How does a binder grip a surface made largely of glycine-rich loop? Glycine offers backbone but no side chain to hold, and the greasy groups nearby are interspersed with charges. This is the problem posed by a site on a HIT domain-containing protein from Methanobacteriales, approached here with a nanobody. Every structure and every effect on binding described here comes from computation, and none from experiment.

The target sequence is: MGGLGVKFDGYGFGKYLYERKRWVVFLAPNQSNLGTCVVVLKRREEFLGNLKKDEWDEMLLIISELENAVREAFGAAMFNWGVLLNSFYRENTSPPQLHWHFIPRYRNEVVVNGEVFDDPFFGYMRPRPPRNISEETLQEIRNKMLAWIKR

The starting nanobody is: EVQLVESGGGLVEAGGSLRLSCVASGLIYLIRSLAWFRQVPGQEREFVSHIDVKKGTTYYADSVKGRFTISRDNAKNAMYLQMNELKPDDTAVYYCAAAYSAPSNISKPSNYDFWGQGTQVTVSS

Residues are numbered sequentially along each chain, without an antibody numbering scheme. In the starting model, the binder's CDR1 lies along the target loop from Leu4 to Phe13 and reaches the strand residues Val24 and Phe26, while CDR3 meets target Tyr16, Phe26 and Glu135. Each design is made from the baseline, the best sequence so far, and compared with it.

The substitution K54N, in CDR2, is expected to reduce affinity. Binder Lys54 rests against target Gly10, and with asparagine the complex can no longer be modelled reliably. Lysine's long, flexible chain may suit this shallow spot better than a short amide. The baseline stands.

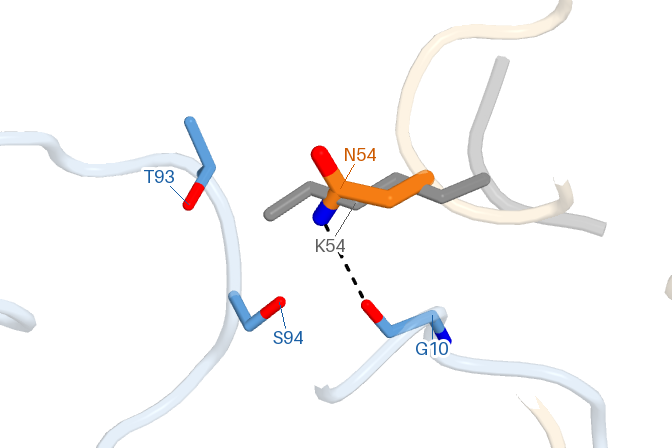
K54N is shown near target Gly10, Thr93 and Ser94, with the old side chain gray, the new one orange and target residues blue. These views use one predicted model apiece and draw its polar contacts as dashes; the discussion ignores those that don't recur across predictions.

With G26I in CDR1, the nanobody is predicted to bind more weakly. Binder Gly26 only grazes target Leu4 and Gly5, and the variant's placement is uncertain. Since there is little contact to lose, the cost may lie in fitting a branched side chain into the binder's own loop. Glycine stays.

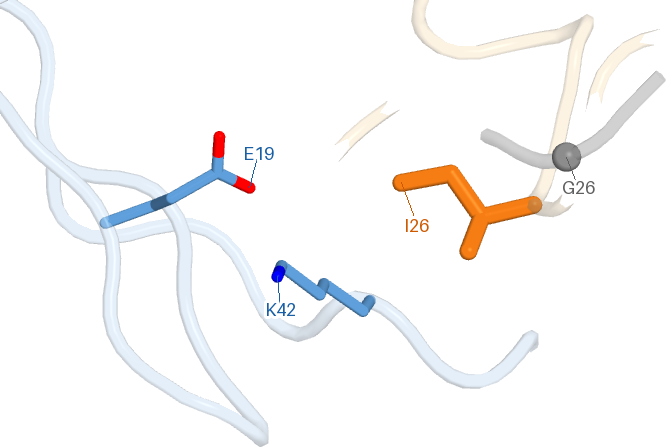
G26I is shown with target Glu19 and Lys42.

V53P, in CDR2, is expected to reduce affinity sharply. Binder Val53 lies against target Phe8 and Gly10, whereas the proline design has no dependable binding geometry. Proline is also nonpolar, but it restricts the backbone and removes an amide hydrogen, which could distort CDR2. Valine is retained.

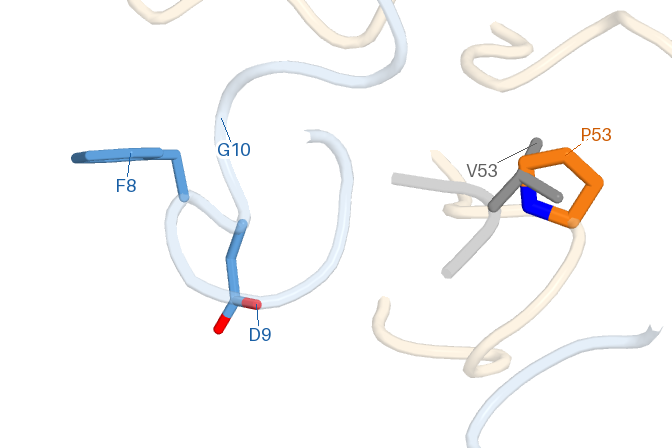
V53P appears beside target Phe8, Asp9 and Gly10.

The I28R design is predicted to bind much more weakly. In CDR1, Ile28 nestles along the target stretch from Gly5 to Phe8. Arginine yields no trustworthy complex, plausibly because a long, charged chain cannot reproduce that compact hydrophobic fit. The substitution is dropped.

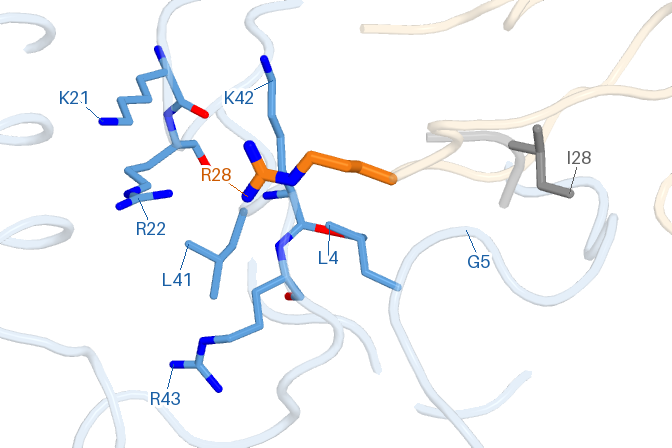
I28R is overlaid on the baseline's pose, among target residues including Leu4, Gly5, Lys42 and Arg43.

A large loss of affinity is predicted for L30V. Leu30 of CDR1 reaches into a hydrophobic patch formed by target Phe13, Val24 and Phe26. The valine design cannot be placed with confidence, but its side chain is a carbon shorter, which suggests that reach matters as well as greasiness. Leucine remains.

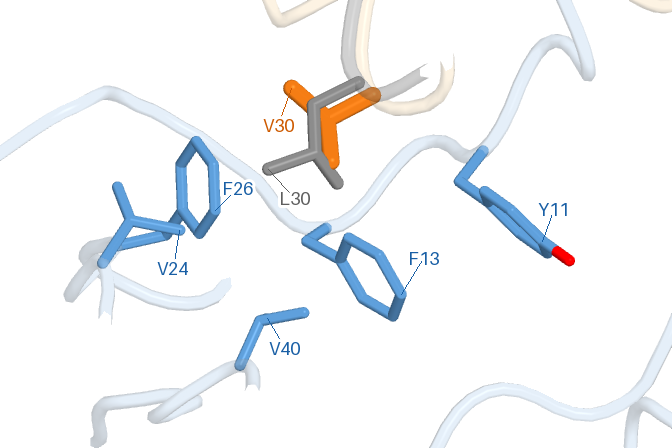
L30V is shown with target Tyr11, Phe13, Val24, Phe26 and Val40.

Together, I28A and K54L are expected to reduce affinity. Alanine removes most of the CDR1 side chain that follows the target loop, and leucine replaces the CDR2 lysine beside target Gly10. No reliable arrangement emerges, and the cost cannot be divided between the substitutions. Neither is kept.

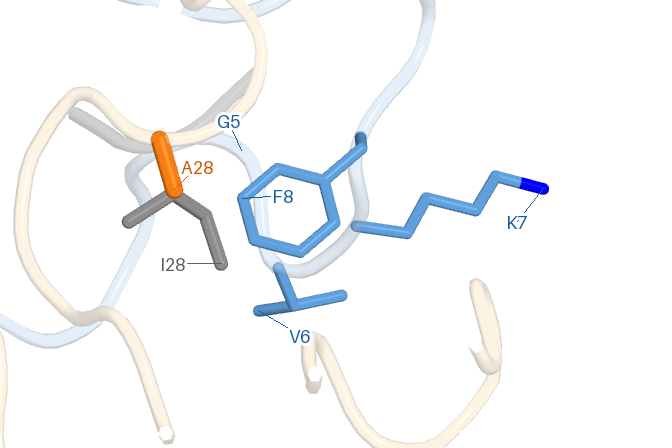
I28A appears alongside target Gly5, Val6, Lys7 and Phe8.

The design combining Y29L and S104A is predicted to bind far more weakly. Tyr29 of CDR1 sits among target Asp9, Tyr11, Lys42, Arg44 and Gln97, hydrogen bonding to Gln97 and the Leu41 backbone. Ser104 of CDR3 hydrogen bonds to target Glu135. The pair removes both hydroxyls and an aromatic ring, and with the new complex unresolved, any of these losses could matter. The starting sequence is still the baseline.

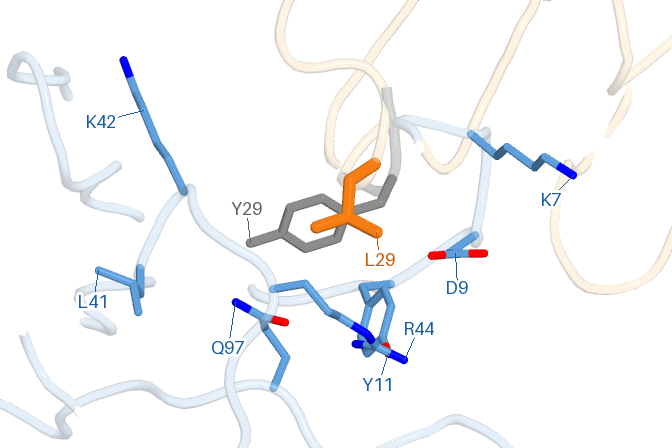
Y29L is shown among target residues including Asp9, Tyr11, Leu41 and Gln97.

R32P is expected to reduce affinity greatly. Arg32 of CDR1 leans on target Gly10, and the proline variant has no well-defined position on the target. A constrained backbone here may disturb the preceding stretch of CDR1. Arginine stays.

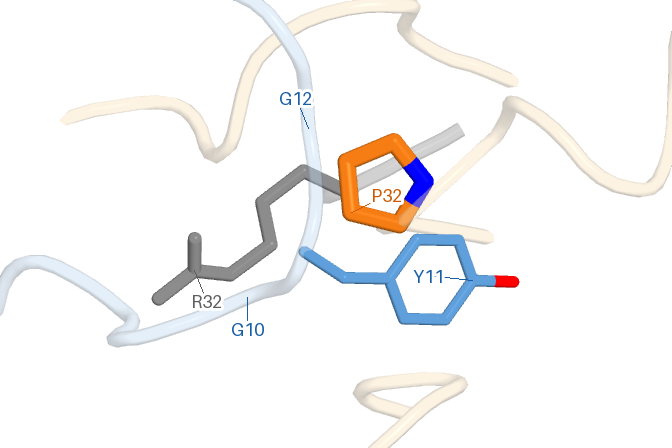
R32P appears with target Gly10, Tyr11 and Gly12.

The design combining Y29W and S104I is predicted to bind more tightly. Binder Trp29 gives up tyrosine's hydrogen bonds to target Leu41 and Gln97 but keeps its packing partners and adds Gly5. Its backbone now pairs with that of target Lys7, Gly10 and Tyr11. Binder Ile104 lies against target Glu135 and bonds to it through the backbone. Binder Asn105 and Asn111 also gain hydrogen bonds to Glu135, while Ile31 loses contact with target Phe8. The larger ring may seat CDR1 better, but neither substitution is tested alone. Both enter the baseline.

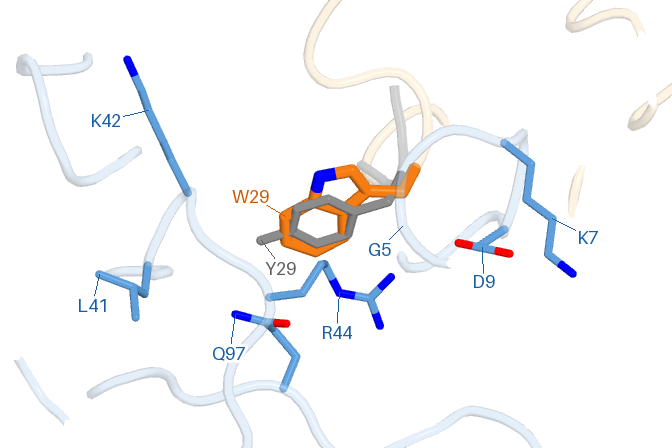
Y29W is shown among target residues including Gly5, Asp9, Lys42 and Gln97.

For I31M in CDR1, the prediction is much weaker binding. Met31 preserves isoleucine's backbone hydrogen bond with target Gly10 and reaches Phe8. However, binder Leu30 loses target Phe26, Trp29 trades a backbone bond with target Tyr11 for one with Asp9, and binder Glu1 loses its bond to target Glu19. The added contact seems to come at the price of shifting its neighbours, and Ile31 is retained.

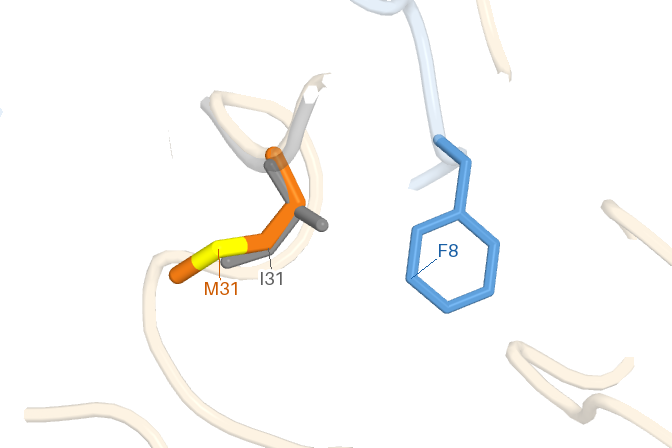
I31M appears next to target Phe8.

Y100M, in CDR3, is expected to enhance affinity. Methionine touches target Tyr16 and Phe26, just as tyrosine does. The gains lie elsewhere: binder Asn111 makes a backbone hydrogen bond to target Lys15, and binder Phe114 meets Tyr16. A slimmer, flexible hydrophobe may let the rest of CDR3 settle closer. Met100 joins the baseline.

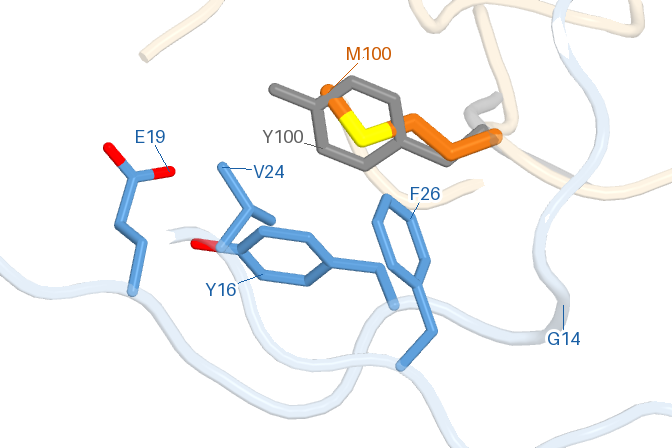
Y100M is shown with target Gly14, Tyr16, Glu19, Val24 and Phe26.

L27I leaves predicted affinity essentially unchanged. Either isomer at this CDR1 position rests against target Lys42, so the contact appears tolerant of different branching, although binder Asn111 loses its backbone bond to target Lys15. The baseline keeps Leu27.

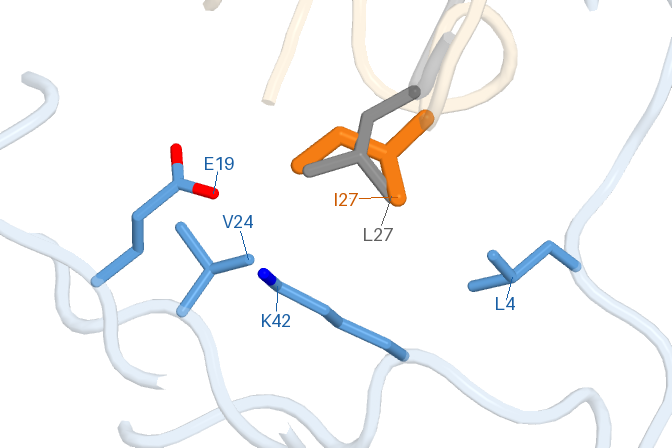
L27I appears with target Leu4, Glu19, Val24 and Lys42.

With S101P, the nanobody is predicted to bind far more weakly. Ser101 of CDR3 only brushes target Gly14 and Lys15, yet the proline design gives no credible complex. The backbone's shape or its amide hydrogen probably matters more here than side-chain contact. Serine is kept.

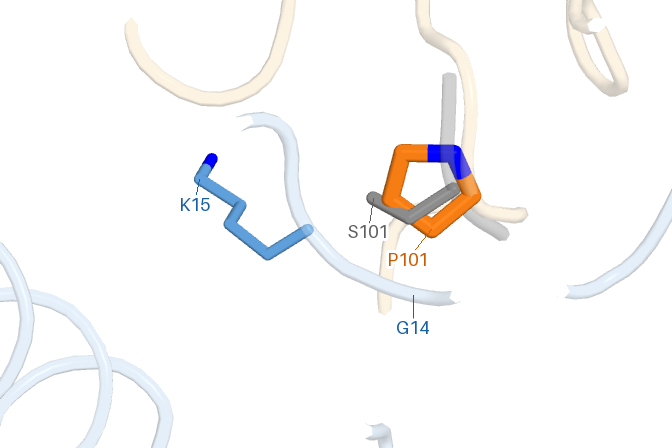
S101P is shown beside target Gly14 and Lys15.

N111R, in CDR3, is expected to enhance affinity. Arg111 retains asparagine's backbone hydrogen bond to target Lys15 but loses the bond to Glu135, and no salt bridge replaces it. Binder Ile104 and Asn105 also let go of Glu135. In exchange, binder Ser101 pairs its backbone with target Gly14, and binder Ser110 gains a backbone bond to Lys15. The benefit may therefore come from CDR3 resettling along this segment. Arg111 is carried forward.

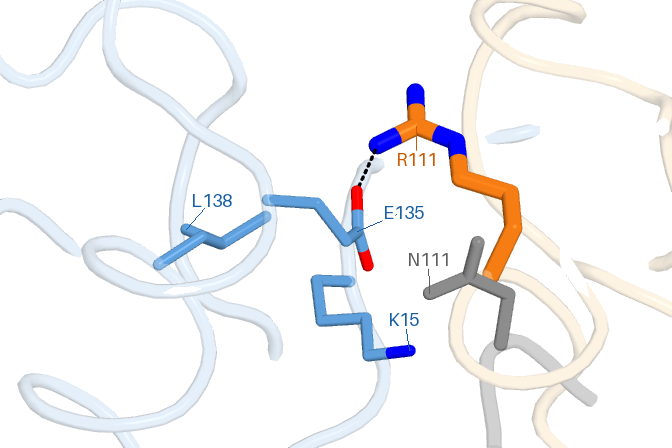
N111R appears with target Lys15, Glu135 and Leu138.

A steep fall in affinity is predicted for I28M. In the baseline, Ile28 of CDR1 spans target Val6, Lys7 and Phe8, whereas methionine touches only Phe8. Binder Arg32 gains contact with target Tyr11, and Ser101 loses its packing against target Gly14. Hydrophobicity alone appears insufficient without isoleucine's branched shape. Ile28 stays.

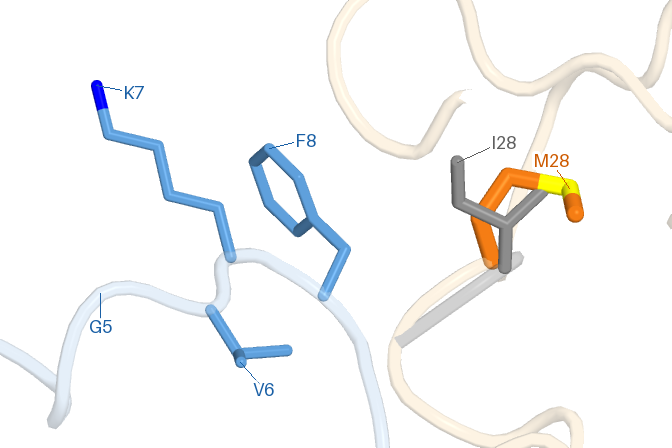
I28M is shown alongside target Gly5, Val6, Lys7 and Phe8.

The L30Q design is predicted to bind more weakly. Gln30 in CDR1 keeps leucine's backbone bond with target Gly12 and its contacts with Phe13 and Phe26, but loses Val24, which binder Leu27 now touches. Glutamine has reach but brings a polar amide into a greasy patch, which may explain a penalty milder than valine's. Leu30 remains.

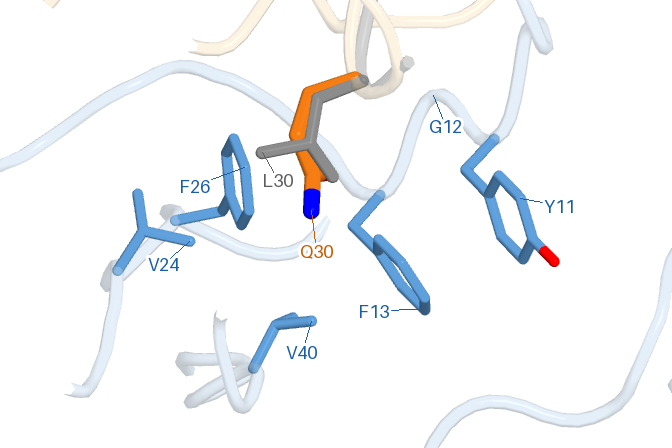
L30Q appears among target residues including Gly12, Phe13, Val24 and Phe26.

The best design overall carries Y29W, Y100M, S104I and N111R. Its interface is modelled with confidence, and it is predicted to bind far more tightly than the starting nanobody.

Its sequence is: EVQLVESGGGLVEAGGSLRLSCVASGLIWLIRSLAWFRQVPGQEREFVSHIDVKKGTTYYADSVKGRFTISRDNAKNAMYLQMNELKPDDTAVYYCAAAMSAPINISKPSRYDFWGQGTQVTVSS

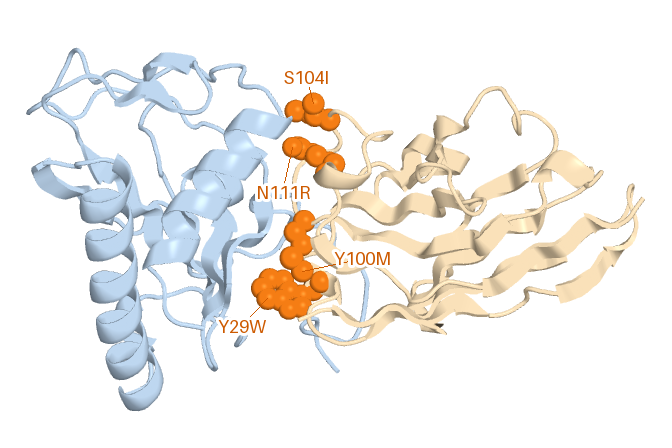
The whole final complex shows the target in pale blue, the binder in pale orange and the side chains that differ from the start as orange spheres.

What does this target want from a binder? In CDR1, the predictions favor closely fitted hydrophobic side chains: branched Ile28 along target Val6 to Phe8, a large aromatic at position 29 beside target Tyr11 and Lys42, and Leu30 in the target patch of Phe13, Val24 and Phe26. The evidence for Trp29 is shared with Ile104, which itself makes no contact in the final model. Binder Ala24, Leu34, Val53 and Asn74 gather around target Phe8.

In CDR3, the predictions favor a flexible methionine at 100 against target Phe26 and arginine at 111, with backbone hydrogen bonds to the target from Phe13 to Lys15. The final model also has salt bridges from binder Lys108 and Asp113 to target Glu136 and Lys15, respectively, though no substitution tests them. The predictions argue against proline at binder positions 32, 53 and 101, isoleucine at 26, methionine at 31, asparagine at 54, and altering the shape or polarity of Ile28 or Leu30. On this glycine-rich surface, the favored binder pairs backbone with backbone and anchors that pairing with well-fitted nonpolar side chains.